Biochemist: A phenylalanine flanked by a tyrosine and an arginine stands out on one strand of this site. The target is a cupin from Acetobacteraceae, and the binder is an antibody Fv, numbered sequentially along each chain.

The target sequence: MTSKTTATHHTVIDRAELRVTEWRLEPAAATGHHRHDFDYLVVPLTTGVLRAVAANGTTETPLTPGKPYFRKAGVEHDVINAGAAPLAFLEIELKDRPG

The starting Fv: VH: QVQLVQSGAEVKKPGSSVKVSCKASGGILRKNPLSWVRQAPGQGLEWMGGILPLLGMINYAQKFQGRVTITADESTSTAYMELSSLRSEDTAVYYCARDDSNPDGSEAIWGQGTMVTVSS VL: DIQMTQSPSTLSASVGDRVTITCRASRDIEDSLAWYQQKPGKAPKLLIYLASRLQSGVPSRFSGSGSGTEFTLTISSLQPDDFATYYCQQDFQFLLYTFGGGTKVEIK

Here is the predicted structure of the unmutated complex.
């Protein structure tokens, strides 16, 4: 049986308008397959490389502290630390988009 | 249903400024990123800048840095874009646009556009 | 800023043709790419988001593909309503989006 190192996380802020989660990944650690229900920001805390594995392909995103990126609701992927060093980032989910 | 309603057309002289408004009708301007996009006659779409009022975050395309100011008034659900030191090349239709994403899909909501003409 | 290079700039086609438009990003943007259709005098209309997801109400002859840096919009059988200008847009970089230069699809 082969086990995969799992990313760790904890909720920093959880309000009606947004949720902030801190993620930490050792080399090769993964979040596990998931689908995002909200638009979200990724705010890197460390330099590193994330590999996103999705049905439509695999991509790698370099992380640079202070340079956030944005993803729309509906993203479905598994995310892996593709680098040799531990990495960390904040995930800021933007809840409840008014109609 | 959310709609974005923009202020009316303007004619400006070179060297002046213009401030275009974008009101979110039937919705809240706080939680959704809002962008300003322009299009000169016969030309392509050009992203100018955007704002996310919830986080107090604002950013501008490098080309417009220093000339554009984007603000929002959450109490009136209105965003503003001000472009200063106008030139004839700034003659364009100016749009505001907002994403309305959810797990089942995405919608892009665009204002009707505001024509700004810069001429002597 | 992330540069989006769109080709071709102009394309002449007939009703029934298969039309392919490409867009290249200056860096990996995962699947954070949208395709818009614009007709003269109107605001752009969203066709595709997340590179390949069809917006509700958009005909199934439209499809998108790609991830990373290379993306394609395909119209499987061009209809009269499809003569328009098409733009790709990256929305990966937070509050710093960019459009491709556009592709005008004209009747041959």

Structural biologist: Every structure and outcome here is a computed prediction, untested by experiment.

Biochemist: The first design combines VH D104S and VL Y97I. What happens?

Structural biologist: The starting Fv cannot be placed reliably, so the old contacts are unknown. The pair is predicted to bind far better and becomes the reference, the best design so far, on which we build. Neither new residue holds a consistent contact, so the contacts don't explain the gain, and neither mutation can be credited alone.

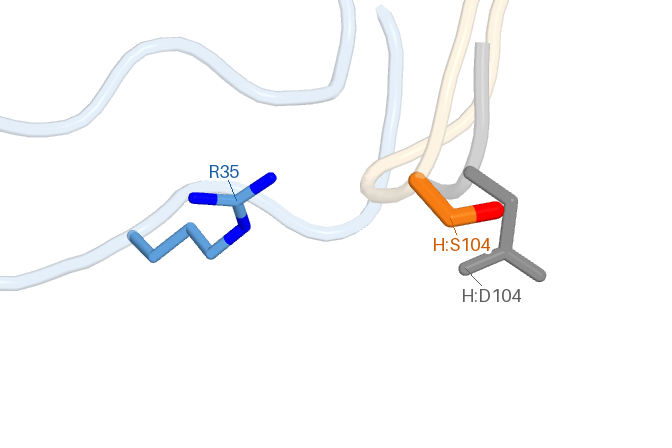
VH D104S near target Arg35, with the old side chain gray, the new one orange and target residues blue. Throughout, dashed lines are the polar contacts of just the one model drawn; only those that persist from model to model count as bonds in the text.

Biochemist: What about reversing a charge with VL D28K?

Structural biologist: Asp28, in CDR-L1, rests on target Thr59 and hydrogen-bonds to the Glu60 backbone. The prediction is essentially unchanged, and the reference stays. Lysine only grazes Glu60, while VL Asp31 gains a hydrogen bond to target Asn56. The aspartate's contacts seem dispensable.

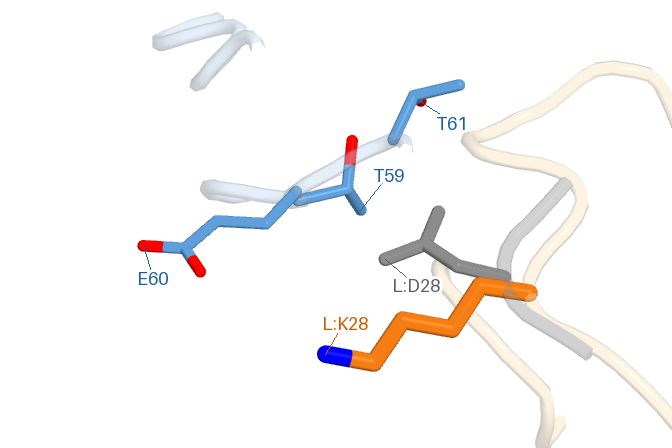
VL D28K beside target Thr59, Glu60 and Thr61.

Biochemist: And VL E30A, in the same loop?

Structural biologist: Glu30 hydrogen-bonds to target Thr61 and lies against Arg71, forming a salt bridge. The mutation is expected to help and joins the reference. Alanine merely brushes target Thr59 and Arg71. Perhaps the glutamate's bonds don't repay the cost of immobilizing it and stripping away its water.

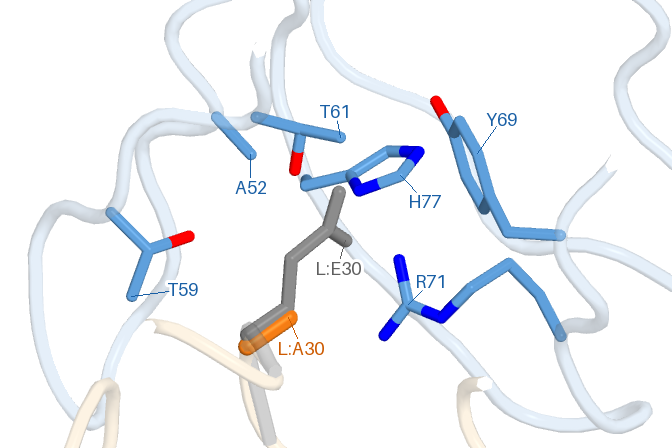
VL E30A with target residues including Thr59, Thr61 and Arg71.

Biochemist: How does an aromatic ring fare, with VL D28Y?

Structural biologist: Here Asp28 touches target Thr59 and Glu60, bonding to the latter's backbone. This design is far inferior by the score and is dropped. Tyrosine lies along target Glu60 to Pro62 and adds hydrogen bonds, but VL Ser32 and Phe92 both lose target Arg71. Accommodating the ring probably shifts the binder away from that arginine.

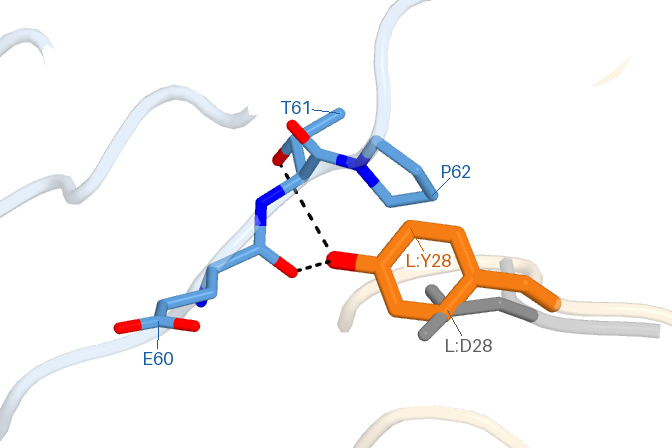
VL D28Y by target Glu60, Thr61 and Pro62, with the old binder laid onto the new pose.

Biochemist: VL F92Y adds just a hydroxyl. Does it matter?

Structural biologist: Phe92, in CDR-L3, nestles against target Tyr69, Thr61 and Arg71, with a main-chain hydrogen bond to Phe70. The predicted effect is strongly negative, so phenylalanine stays. Tyrosine keeps most of this and bonds to Thr61, but loses Arg71. The hydroxyl may pull the ring off the arginine, a cost that new packing elsewhere apparently doesn't cover.

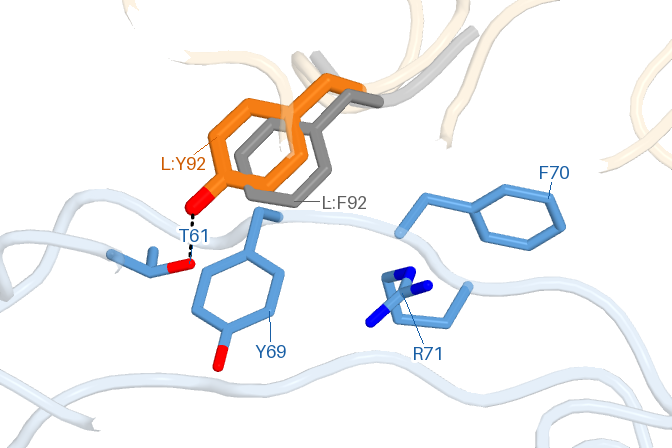
VL F92Y among target Thr61, Tyr69, Phe70 and Arg71.

Biochemist: What does VL S52D do in CDR-L2?

Structural biologist: Ser52 hardly reaches target Asn56. The design is predicted to bind better and becomes the reference. Aspartate's contact is just as faint. VL Asp31 gains its bond to Asn56, but that also appears with D28K without benefit, so the cause is unclear.

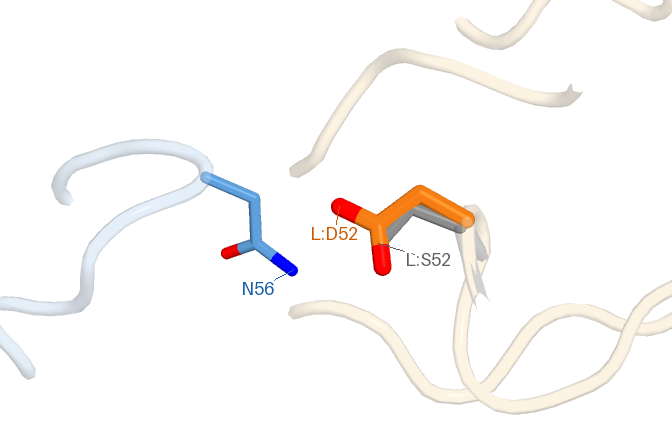
VL S52D next to target Asn56.

Biochemist: Now VH L29R, P33I, P53L and D100Q, spread over all three CDRs?

Structural biologist: Of the old residues, only Pro33 reaches the target, skimming Phe70. The combination is superior by the score, and all four carry forward. Ile33 presses against Phe70, Arg29 grazes target Asp96, and the other two make no lasting contact. Better hydrophobic cover for Phe70 is plausible, but no mutation is isolated.

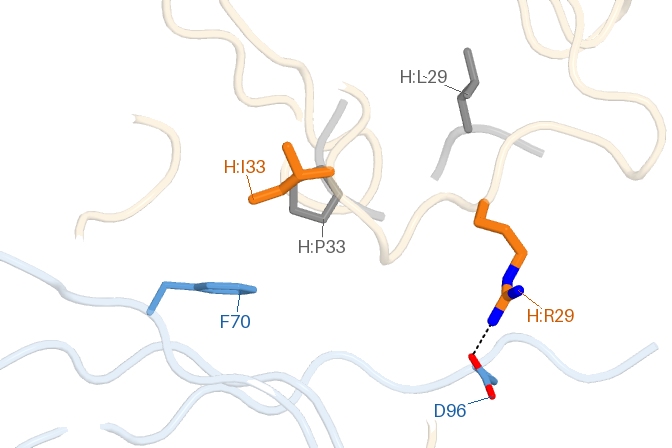
VH P33I and L29R with target Phe70 and Asp96.

Biochemist: What about swapping isomers, with VL L50I?

Structural biologist: Leu50, in CDR-L2, sits on target Gly74 and Val75. The predicted effect is neutral, and the reference keeps leucine. Isoleucine holds both contacts and also reaches target Lys72, so it seems to fill the space equally well.

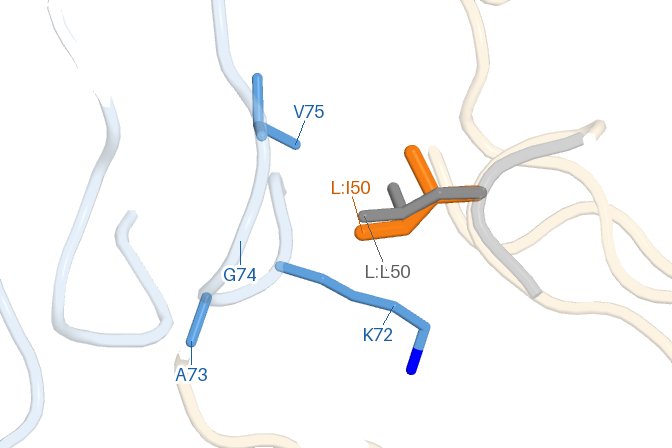
VL L50I alongside target Lys72 to Val75.

Biochemist: And VL D91Y?

Structural biologist: Asp91, in CDR-L3, lies against target Lys72 and forms a salt bridge with it. The mutation is expected to hurt and isn't kept. Tyrosine still touches the lysine but cannot balance its charge, which is the likely cost.

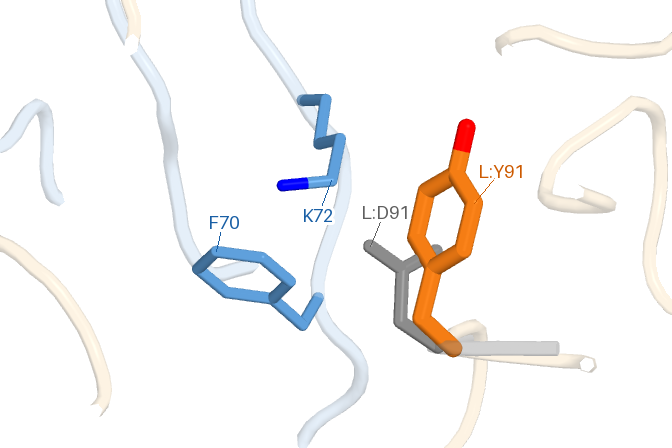
VL D91Y near target Phe70 and Lys72.

Biochemist: Suppose VH R29L, L53P and S104D and VL A30E restore four starting residues.

Structural biologist: In the reference, VH Arg29 grazes target Asp96, VH Ser104 grazes Arg35, and VH Leu53 has no stable partner. VL Ala30 brushes target Thr59 and Arg71. The design is predicted to bind far worse, so the reference stands. VL Glu30 regains its bonds and VH Asp104 forms a salt bridge with Arg35, yet VH Leu55 loses target Leu94. The result fits the earlier gains, though no single mutation can be blamed. Extra salt bridges evidently guarantee nothing.

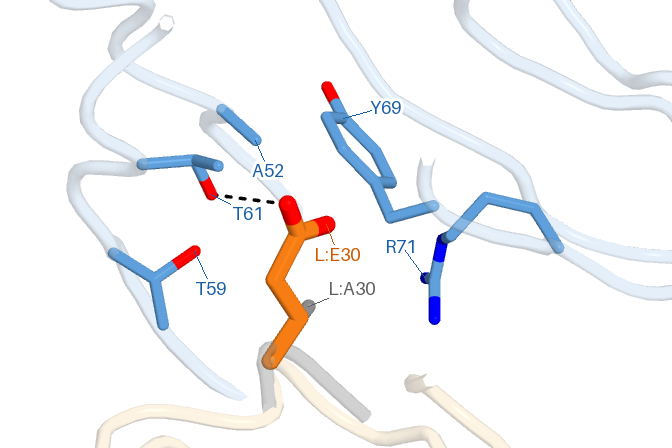
VL A30E with target residues including Thr59, Thr61 and Arg71.

Biochemist: What comes of VH R30I, in CDR-H1?

Structural biologist: Arg30 has no persistent target contact. The design is level with the reference and isn't adopted. Isoleucine finds no partner either, which probably explains the indifference, although VH Pro103 loses its backbone bond to target Arg35.

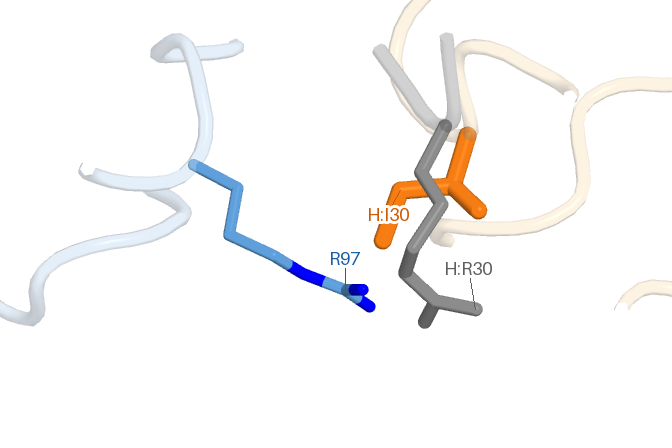
VH R30I near target Arg97.

Biochemist: How about VH R29Y with VL R27E, L50K and F92M?

Structural biologist: VH Arg29 and VL Arg27 lightly touch target Asp96 and Pro62, respectively. VL Leu50 covers target Gly74 and Val75, and VL Phe92 meets Thr61, Tyr69 and Arg71. Together the mutations are expected to hurt greatly, and none is kept.

VL Met92 preserves the phenylalanine's contacts, VL Glu27 pairs with target Lys67, and VH Tyr29 has no steady partner. VL Lys50 bonds to the target's Ala73 backbone but gives up Val75, while VL Arg53 loses its bond to target Gly74 and VL Ser67 its packing on Asn56. Disruption around CDR-L2 may contribute, but the effects can't be separated.

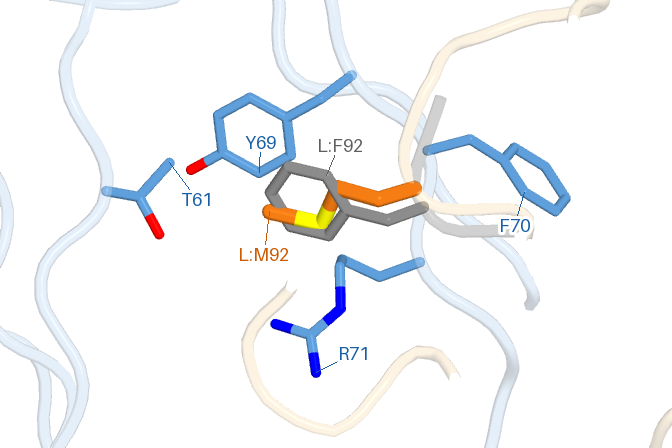
VL F92M among target Thr61, Tyr69, Phe70 and Arg71.

Biochemist: And a longer acid, VL D28E?

Structural biologist: Asp28 still meets target Thr59 and the Glu60 backbone. Predicted binding is about the same, so aspartate remains. Glutamate leans on both residues without the hydrogen bond. As with lysine, a flexible side chain seems acceptable where tyrosine's ring is not.

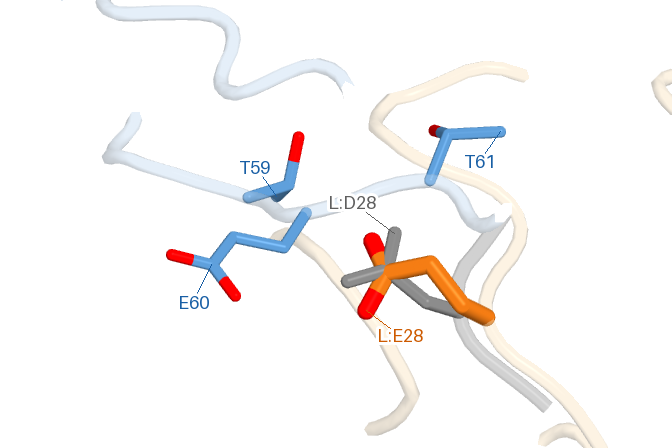
VL D28E beside target Thr59, Glu60 and Thr61.

Biochemist: What happens with VL D31L?

Structural biologist: Asp31, in CDR-L1, hydrogen-bonds to target Asn56 and forms a salt bridge with Arg71. By the score, the design is far inferior, and it is set aside. Leucine simply rests on Asn56. VL Ser32 and Ser67 lose their bonds to target Arg71 and Asn56, and VH Ile33 leaves target Phe70. The aspartate probably anchors a polar network that positions both chains.

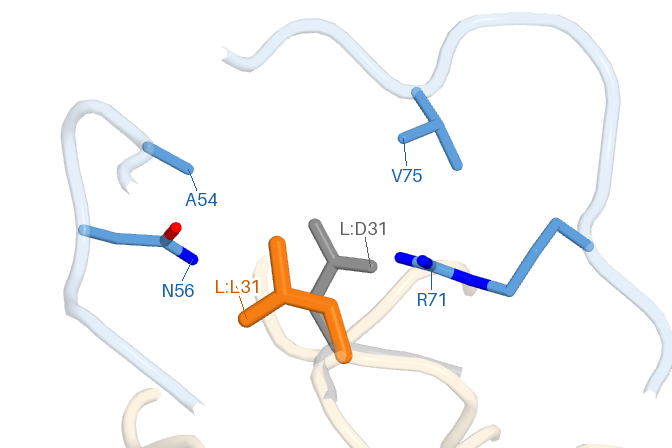
VL D31L with target Ala54, Asn56, Arg71 and Val75.

Biochemist: And VL L50V, one carbon smaller?

Structural biologist: Leu50 covers target Gly74 and Val75, as before. The predicted effect is large and negative, so leucine stays. Valine touches only target Lys72, while VL Asp31 loses its bond to Asn56, VL Ser32 its bond to Arg71, and VH Ile33 its contact with Phe70. Since isoleucine is tolerated, insufficient reach is a likelier cause than branching.

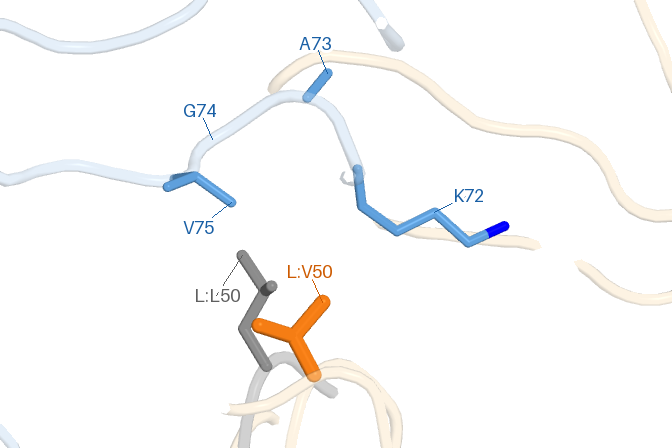
VL L50V alongside target Lys72 to Val75.

Biochemist: Which design is best overall?

Structural biologist: The one carrying VH L29R, P33I, P53L, D100Q and D104S with VL E30A, S52D and Y97I. It is predicted to bind far better than the start, with a confidently modelled interface.

Its sequence: VH: QVQLVQSGAEVKKPGSSVKVSCKASGGIRRKNILSWVRQAPGQGLEWMGGILLLLGMINYAQKFQGRVTITADESTSTAYMELSSLRSEDTAVYYCARDQSNPSGSEAIWGQGTMVTVSS VL: DIQMTQSPSTLSASVGDRVTITCRASRDIADSLAWYQQKPGKAPKLLIYLADRLQSGVPSRFSGSGSGTEFTLTISSLQPDDFATYYCQQDFQFLLITFGGGTKVEIK

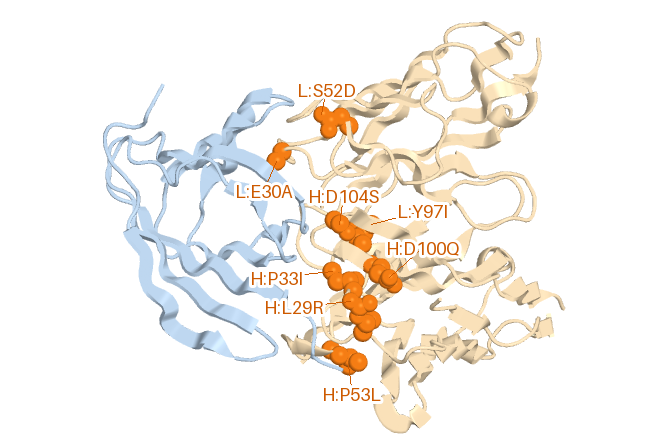
The final complex, with the target pale blue, the binder pale orange and side chains that differ from the start as orange spheres.

Biochemist: So what does this target want from a binder?

Structural biologist: The predictions favor well-placed acids and small polar groups around its basic pair: VL Asp31 and Ser32 for target Arg71, and VL Asp91 with VH Asp99 and Ser101 for target Lys72. They favor phenylalanine at VL 92, against target Tyr69 and Arg71, and leucine or isoleucine at VL 50, reaching target Gly74 and Val75.

In the model, VH Ile33 and VL Phe94 also cover target Phe70, VH Leu52, Leu54 and Leu55 gather on target Leu94, and VH Lys31 pairs with target Asp96, though none of these is varied alone.

At VL 30 the predictions prefer alanine to glutamate. They argue against tyrosine at VL 28, 91 or 92, leucine at VL 31 and valine at VL 50, and more broadly against trading the core contacts around target Arg71 for new ones at the edge.